Scientist: The target is a Tyr recombinase domain-containing protein from Paenibacillus, possibly just one domain of it, and the binder is a nanobody.

The target sequence is: MSRITKDELVLFISDLEKYEDIALLLCTFLGITREELSTLTVNSVLKDDLFLYDRDKTRVFNYNDTSEHQLLRSLLARMNEEEIRNISRNMDERFVRLGELINMKNMTFDYIRASGKEAGTF

The starting nanobody is: EVQLVESGGGLVQAGGSLRLFCAASGFTRNRRSMAWLRQAPGKRREWVALILGNGFIIYADSVKDRFTISRDNAKNTVSLQMNSLKPEDTAIYFCARYRRPKYKLWGQGTQVTVSS

This is the structural model for those sequences.
Amino acid sequence: MSRITKDELVLFISDLEKYEDIALLLCTFLGITREELSTLTVNSVLKDDLFLYDRDKTRVFNYNDTSEHQLLRSLLARMNEEEIRNISRNMDERFVRLGELINMKNMTFDYIRASGKEAGTF
Amino acid sequence: EVQLVESGGGLVQAGGSLRLFCAASGFTRNRRSMAWLRQAPGKRREWVALILGNGFIIYADSVKDRFTISRDNAKNTVSLQMNSLKPEDTAIYFCARYRRPKYKLWGQGTQVTVSS
Repeated sequence: MSRITKDELVLFISDLEKYEDIALLLCTFLGITREELSTLTVNSVLKDDLFLYDRDKTRVFNYNDTSEHQLLRSLLARMNEEEIRNISRNMDERFVRLGELINMKNMTFDYIRASGKEAGTF
Repeated sequence: EVQLVESGGGLVQAGGSLRLFCAASGFTRNRRSMAWLRQAPGKRREWVALILGNGFIIYADSVKDRFTISRDNAKNTVSLQMNSLKPEDTAIYFCARYRRPKYKLWGQGTQVTVSS
């Protein structure tokens, strides 16, 4: 099974209208975990980085100069609290629907995260 | 059937400028998103500039502040103004639109060559 490339992902997300869906795909491709996504709030979004919480662990996601990091930074800075909390809402169902848009029967969180890892984003 | 046609490429000296155009022909839906990509010989295709479906514009870091994407809805065209060109900008430039449910639309490309 071939992975989605960075270029293919960027073209796909450019055609989406909801910031929440774009952010879900980007965060997943960049190696942010299900738990980190589920705890994301507007207070997680700092000027130059993203504060992530995974149960009792914390980390700082530092934006680098790559286009996918800068796209995520710009996107999160535009989102309100409700939109940020919605990034993880019903994510598995949303991955199925997003996969249907590109005729991909098995688009999942794991598929997108593995694609990001293969692309060297984390 | 929608086709995308790129134009405006050519040979230019480093430091110069070019303006690329992307025109849609045939039957079209009113879509707002558009991307410019480029591919240099022996390299992977990379994105250059995006207009997102909601109108937000994002540039690749390598072209930020030198390239400007703009849209003319009356003419159904998108253009890419490229300033301060460098030899590493040499590539075939493509415009693209992600068409639901399953197609990507690619043009034939237009060659840009930047000499030193």

Which part of the target are we concerned with?

Colleague: A mostly helical surface, drawn from the target's stretches Lys6 to Ile22, Asp65 to Arg78 and Leu101 to Asn103. Numbering runs sequentially along each chain, with no antibody scheme. All structures and outcomes here are computed, not measured.

Scientist: The starting nanobody is our first parent, and it has no reliable placement on the target, so its Tyr98, in CDR3, has no defined partners. Is it true that Tyr98→Phe would leave binding unaffected?

Colleague: Yes, predicted binding is essentially unaffected, and the parent stays. Phe98 is modelled against the target's Leu11, Ser14 and Asp15, but removing the hydroxyl brings no evident advantage.

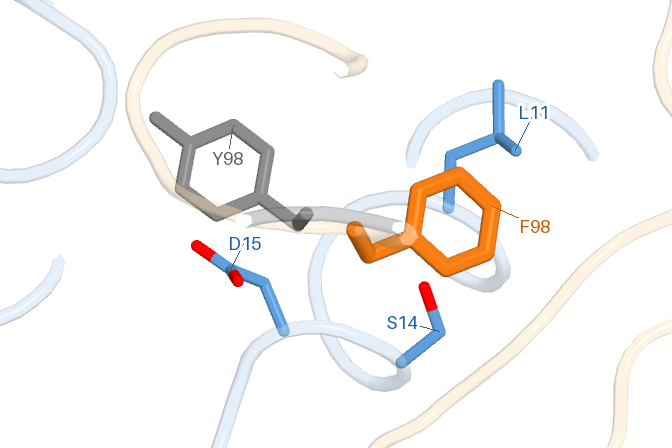
Tyr98→Phe near the target's Leu11, Ser14 and Asp15, with the old binder laid onto the new pose, the old side chain gray, the new one orange and target residues blue. In every panel, a dashed line is a polar contact in that particular model; some don't hold up in repeat predictions, and the text doesn't count them.

Scientist: Gly53, in the binder's CDR2, likewise has no defined partners. How would you describe the impact of Gly53→Arg?

Colleague: Negligible, the prediction says, so glycine stays. Arg53 forms salt bridges with the target's Asp15 and Glu17 and hydrogen bonds to the backbone of Ser14 and Asp15. The charges match, but exposed ion pairs often gain little over contact with water, which may apply here.

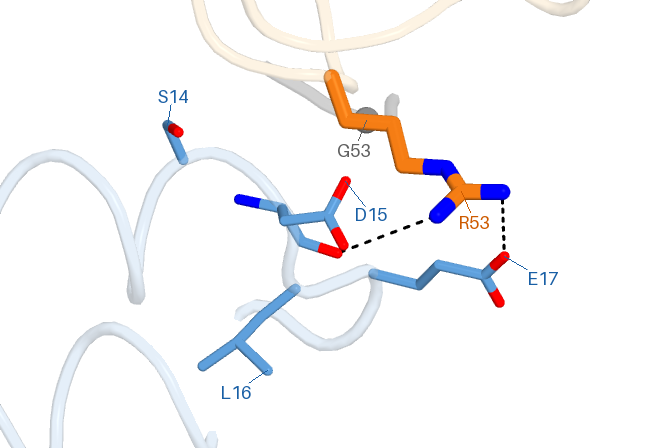
Gly53→Arg beside the target's Ser14, Asp15, Leu16 and Glu17.

Scientist: Next door is Leu52, also without a settled contact. Judge the Leu52→Phe variant: does binding drop?

Colleague: No, it is predicted to climb, and this variant becomes the parent. Phe52 rests against the target's Ile13, Ser14 and Leu71. A broad, rigid ring probably spans the nonpolar surface between these helices better than leucine, giving the nanobody an anchor.

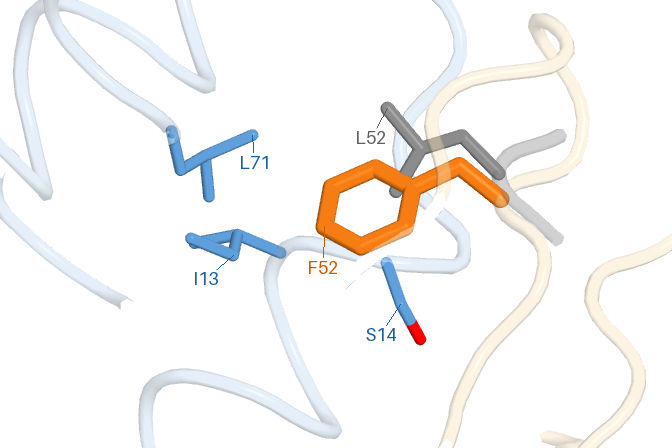
Leu52→Phe with the target's Ile13, Ser14 and Leu71.

Scientist: In this parent, Leu50 of CDR2 touches the target's Val10 and Leu11. What does Leu50→Tyr do to complex formation?

Colleague: Complex formation is predicted to be disfavoured, so leucine is kept. The nanobody no longer has a dependable placement. The likely trouble is that a large ring with a polar tip fits poorly against those aliphatic side chains.

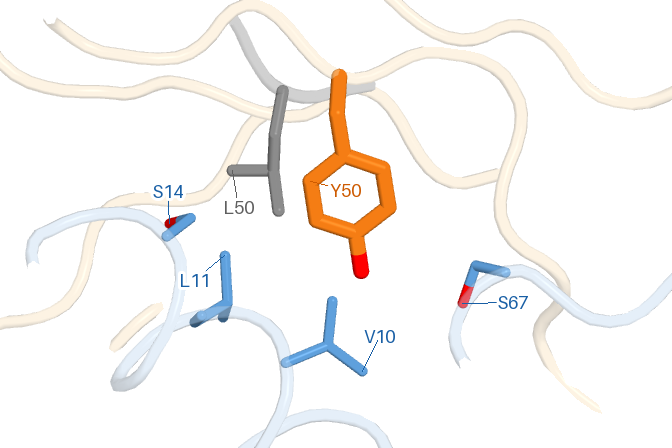
Leu50→Tyr with the target's Val10, Leu11, Ser14 and Ser67.

Scientist: Ile58 of CDR2 lies against the target's Val10, Ser67 and Leu71. Is Ile58→Tyr a good idea or a bad one for binding?

Colleague: A good one: predicted affinity rises, and the substitution is carried forward. Tyr58 meets the target's Val10, Ser67 and Glu68, though the binder's Asp61 loses touch with target Thr66. Tyrosine may suit this border between nonpolar and polar surface because it has some of each character.

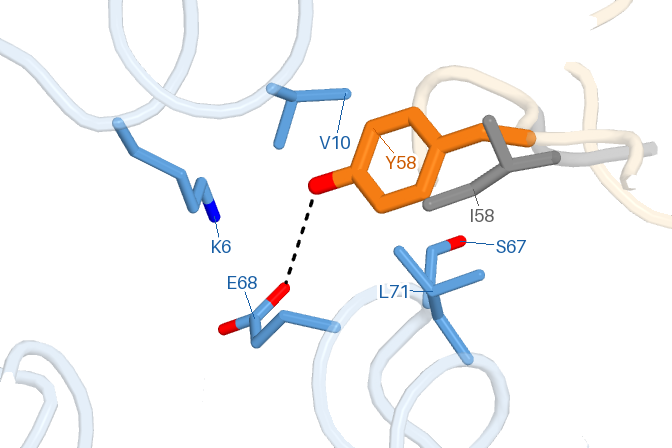
Ile58→Tyr among the target's Lys6, Val10, Ser67, Glu68 and Leu71.

Scientist: Pro101 in CDR3 touches the target's Ile102. With Pro101→Tyr, is binding tightened or loosened?

Colleague: Seemingly neither, as modelled, and proline stays. Tyr101 reaches the target's Phe12 as well as Ile102, but the binder's Tyr98 and Arg100 lose contacts with target Asp15, including a salt bridge. The gain and losses may cancel.

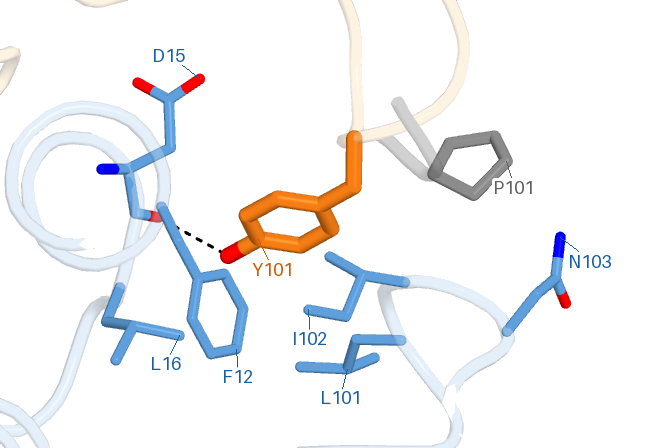
Pro101→Tyr near the target's Phe12, Asp15, Leu101 and Ile102.

Scientist: The binder's Leu50 now touches the target's Val10, Leu11 and Ser14. Would Leu50→Glu leave binding unaffected?

Colleague: No, predicted binding drops sharply, and the parent stands. No trustworthy arrangement of the complex remains. Burying a carboxylate against valine and leucine would strip away its water without supplying a counter-charge, which is the probable cost.

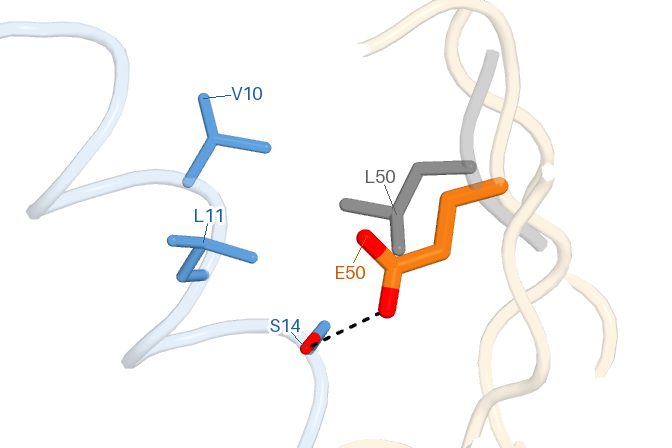
Leu50→Glu with the target's Val10, Leu11 and Ser14.

Scientist: Arg100 in CDR3 leans on the target's Phe12 and holds Asp15 through a salt bridge and a hydrogen bond to its backbone. What is the impact of Arg100→Phe?

Colleague: It is expected to be negligible, so arginine remains. Phe100 lies among the target's Ile4, Glu8, Phe12 and Ile102. Target Asp15 gains a hydrogen bond from the binder's Ser33 and loses contact with the binder's Tyr98. Nonpolar packing seems to replace the arginine's polar bonds at roughly equal value.

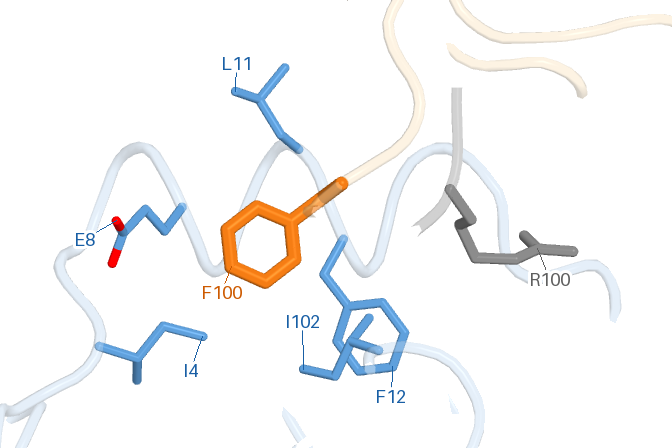
Arg100→Phe with the target's Ile4, Glu8, Phe12 and Ile102, the old binder laid onto the new pose.

Scientist: Asn54 in CDR2 only grazes the target's Leu16, Tyr19 and Ile22. Judge Asn54→Leu: does binding drop?

Colleague: No, computed binding climbs, and this is the new parent. Leu54 settles against the target's Glu17 and Tyr19. The binder's Phe52 also reaches target Ile22, while its Arg100 loses the hydrogen bond to the backbone of target Asp15. Leucine probably offers the tyrosine ring a better nonpolar partner than an amide does.

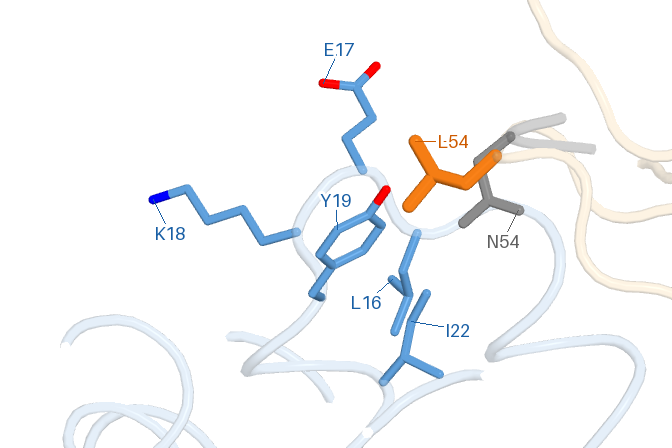
Asn54→Leu beside the target's Leu16, Glu17, Lys18, Tyr19 and Ile22.

Scientist: Phe56 of CDR2 contacts the target's Tyr19, Leu71, Ser74, Leu75 and Arg78. Predict the outcome of Phe56→Thr on complex formation.

Colleague: It is predicted to be strongly disfavoured, and the substitution is dropped. The nanobody loses its well-defined position. Small, polar threonine presumably cannot cover the patch around the target's Leu71 and Leu75.

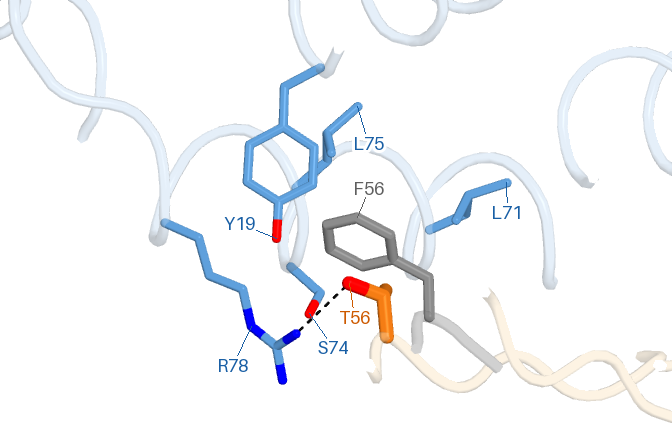
Phe56→Thr with the target's Tyr19, Leu71, Ser74, Leu75 and Arg78.

Scientist: Thr28 in CDR1 makes no lasting contact with the target. Thr28→Gly: good idea or bad?

Colleague: Neither, really. Predicted binding holds steady, and threonine stays. Glycine makes no lasting contact either, so this side chain appears to matter little to the interface.

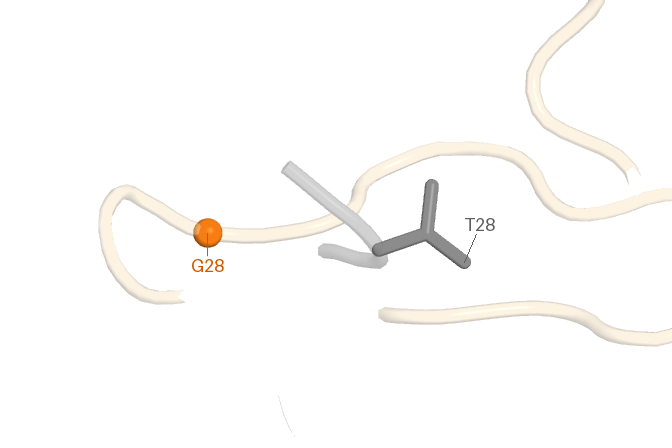
Thr28→Gly, the old binder laid onto the new pose, with no target residue close enough to draw.

Scientist: Back to the binder's Leu54, which lies on the target's Glu17 and Tyr19. Does Leu54→Phe tighten or loosen binding?

Colleague: It loosens it greatly in the prediction, so leucine is kept. The nanobody shifts, with Phe54 against the target's Tyr19, Leu71, Leu75 and Arg78 and its backbone bonded to Arg78. Some contacts form elsewhere, but the binder's Arg32 loses its salt bridge to target Asp15, and its Ser33 trades away its earlier hydrogen bonds. The ring seems to find room only by moving the rest of the interface.

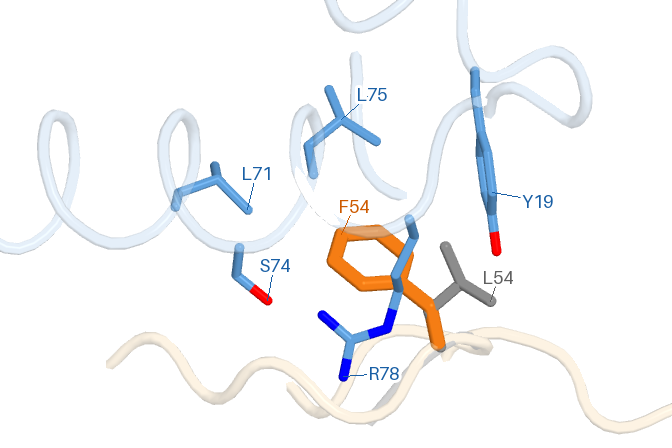
Leu54→Phe with the target's Tyr19, Leu71, Leu75 and Arg78, the old binder laid onto the new pose.

Scientist: The binder's Phe52 sits among the target's Val10, Ile13, Ser14, Ile22 and Leu71. Is it true that Phe52→Tyr would leave binding unaffected?

Colleague: No, binding is predicted to fall steeply, and phenylalanine stays. Tyr52 hydrogen bonds to the backbone of target Val10 but no longer touches Ile22. The binder's Leu50 also loses target Val10, and the bonds of its Ser33 rearrange. The hydroxyl probably crowds a snug, oily pocket at a cost that the new hydrogen bond cannot repay.

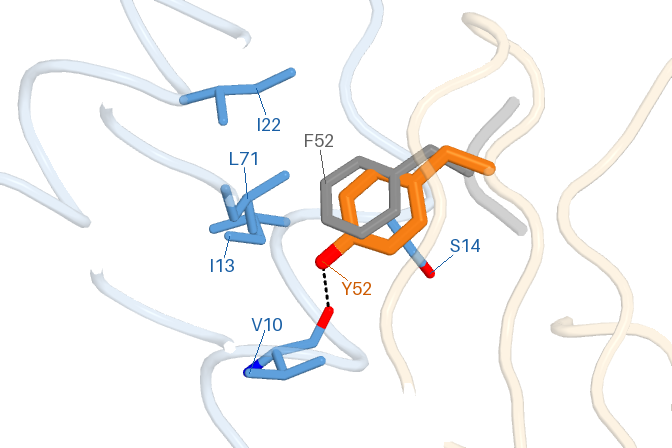
Phe52→Tyr among the target's Val10, Ile13, Ser14, Ile22 and Leu71.

Scientist: The binder's Tyr58 now covers the target's Val10, Ser67, Glu68 and Leu71. How would you describe the impact of Tyr58→Asn?

Colleague: Strongly negative, by prediction, so the parent is unchanged. Of those partners, Asn58 keeps only Leu71. Despite new contacts elsewhere, the binder's Tyr59 loses its backbone hydrogen bond to target Ser67, and its Leu50 loses target Val10. Asparagine is likely too short and polar to hold down this edge.

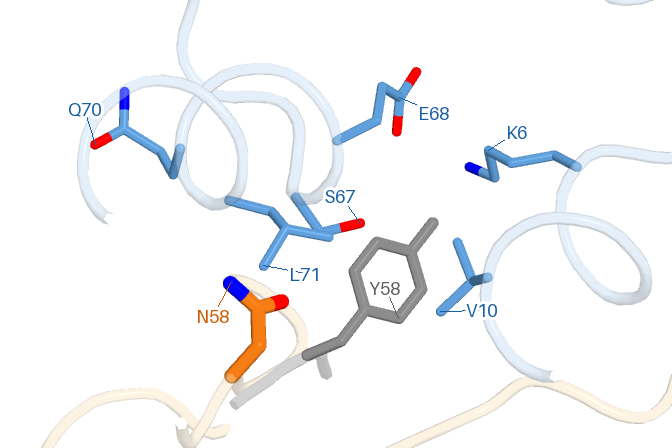
Tyr58→Asn with the target's Val10, Ser67, Glu68 and Leu71.

Scientist: The binder's Phe56 still touches the target's Tyr19, Leu71, Ser74, Leu75 and Arg78. Judge Phe56→Leu: does binding drop?

Colleague: No, modelled binding climbs, and this variant becomes the parent. Leu56 keeps all those partners except Tyr19. The binder's Leu54 gains target Lys18, while its Tyr98 loses target Phe12. Taken with the threonine result, this suggests the position needs nonpolar bulk, and that leucine fits the helix more comfortably than a ring.

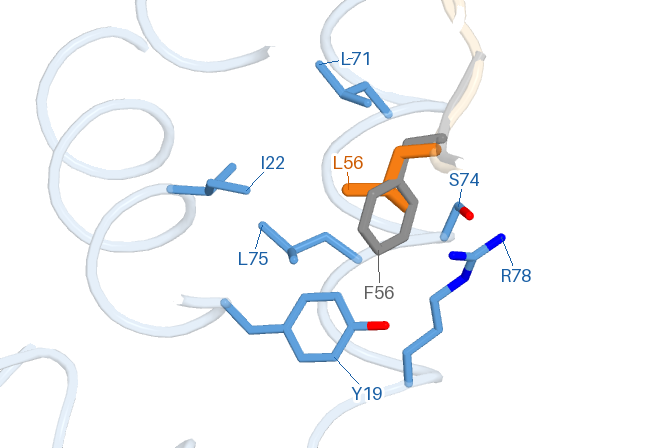
Phe56→Leu with the target's Tyr19, Leu71, Ser74, Leu75 and Arg78.

Scientist: The binder's Leu50 remains on the target's Val10, Leu11 and Ser14. What do you predict for complex formation with Leu50→Met?

Colleague: It is predicted to be unaffected, and leucine stays. Met50 touches the target's Leu11 and Ser14 but not Val10, and the binder's Arg100 picks up target Ile102. A flexible nonpolar chain of similar size apparently serves about as well.

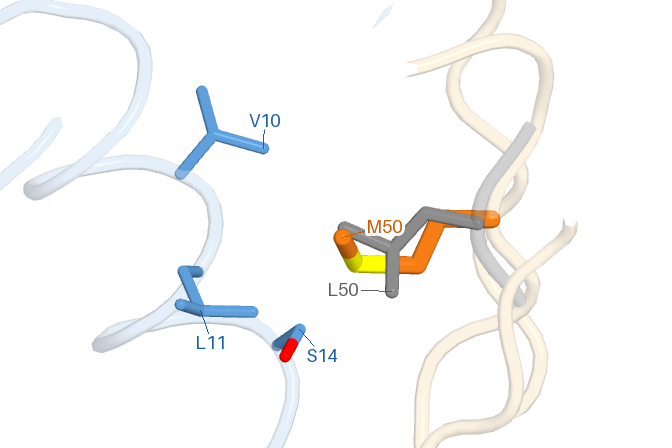
Leu50→Met with the target's Val10, Leu11 and Ser14.

Scientist: The binder's Tyr98 now rests on the target's Leu11 and Asp15. Is Tyr98→Val a good idea or a bad one?

Colleague: Neither. Expected binding holds steady, so tyrosine remains. Val98 keeps only target Leu11, and the binder's Arg100 loses target Leu101. Since phenylalanine also makes little difference in the starting design, neither hydroxyl nor ring appears essential.

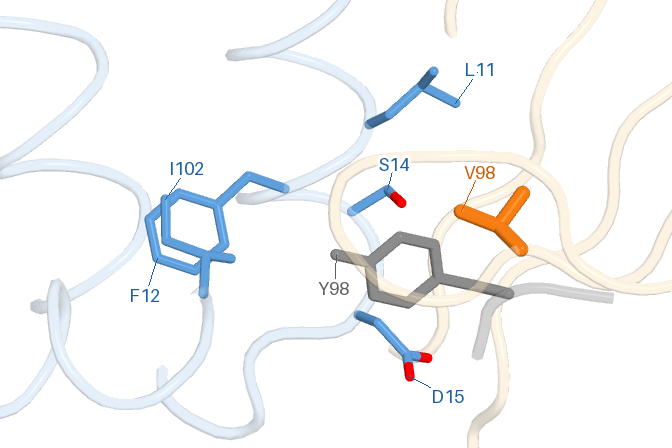
Tyr98→Val near the target's Leu11, Phe12, Ser14, Asp15 and Ile102.

Scientist: Arg29 in CDR1 has no persistent contact with the target. With Arg29→Val, is binding tightened or loosened?

Colleague: Tightened, according to the prediction, and the substitution joins the parent. Val29 has no persistent contact either, so its own contacts don't explain the gain. Target Asp15 exchanges a salt bridge with the binder's Arg32 for one with Arg99, and the binder's Ser33 now rests against it instead of offering a backbone hydrogen bond. The binder's Tyr98 also regains target Phe12. An indirect effect on the loops is possible.

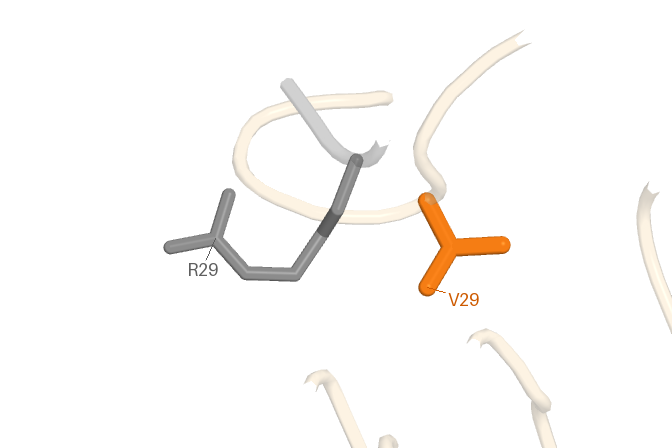
Arg29→Val, with no target residue close enough to draw.

Scientist: In this parent too, Leu50 meets the target's Val10, Leu11 and Ser14. Would Leu50→Phe leave binding unaffected?

Colleague: No, predicted binding drops, and leucine is retained. Phe50 touches only target Leu11, and the binder's Arg100 loses its packing against target Asp15. Since tyrosine also does worse here, the rigid ring itself is the likely problem, with or without a hydroxyl.

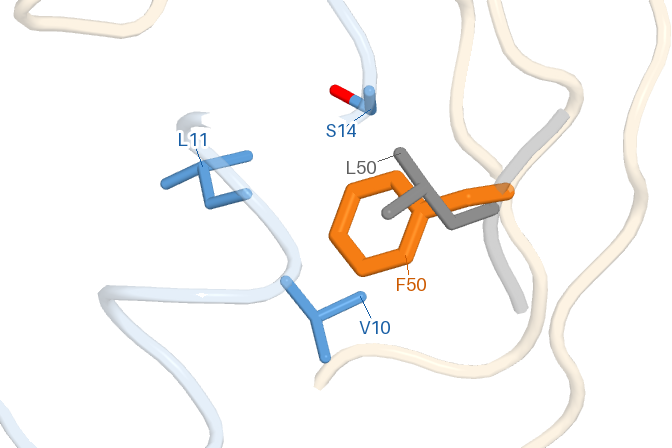
Leu50→Phe with the target's Val10, Leu11 and Ser14.

Scientist: Which design comes out best overall?

Colleague: The one carrying Arg29→Val + Leu52→Phe + Asn54→Leu + Phe56→Leu + Ile58→Tyr. It is predicted to bind far better than the starting nanobody, with a well-defined interface.

Its sequence is: EVQLVESGGGLVQAGGSLRLFCAASGFTVNRRSMAWLRQAPGKRREWVALIFGLGLIYYADSVKDRFTISRDNAKNTVSLQMNSLKPEDTAIYFCARYRRPKYKLWGQGTQVTVSS

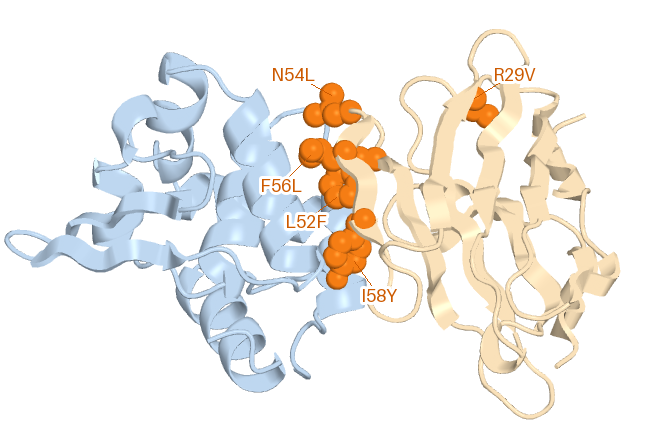
The whole final complex, with the target pale blue, the binder pale orange and the side chains that differ from the start as orange spheres.

Scientist: So what does this target want from a binder?

Colleague: The predictions favour a largely nonpolar CDR2 whose side chains are closely matched in size to the surface. Binder position 52 does best with phenylalanine, set among the target's Val10, Ile13, Ile22 and Leu71. Leucine suits position 54, beside target Tyr19, and position 56, on target Leu71 and Leu75. Position 58 prefers tyrosine, stretching from target Val10 to Ser67 and Glu68, and position 50 takes leucine or methionine.

Around that core, the binder's Ser33, Arg99 and Arg100 make polar contacts with the target's Ser14 or Asp15. CDR3 positions 98, 100 and 101 tolerate the substitutions tried without gaining from them, and valine is favoured over arginine at 29 for reasons that remain unclear.

The predictions argue against a ring or a negative charge at binder position 50, a hydroxyl on the ring at 52, phenylalanine at 54, and small polar residues at 56 or 58. They also give no automatic reward for an added salt bridge or hydrogen bond: on this surface, the fit of the nonpolar side chains appears to matter more.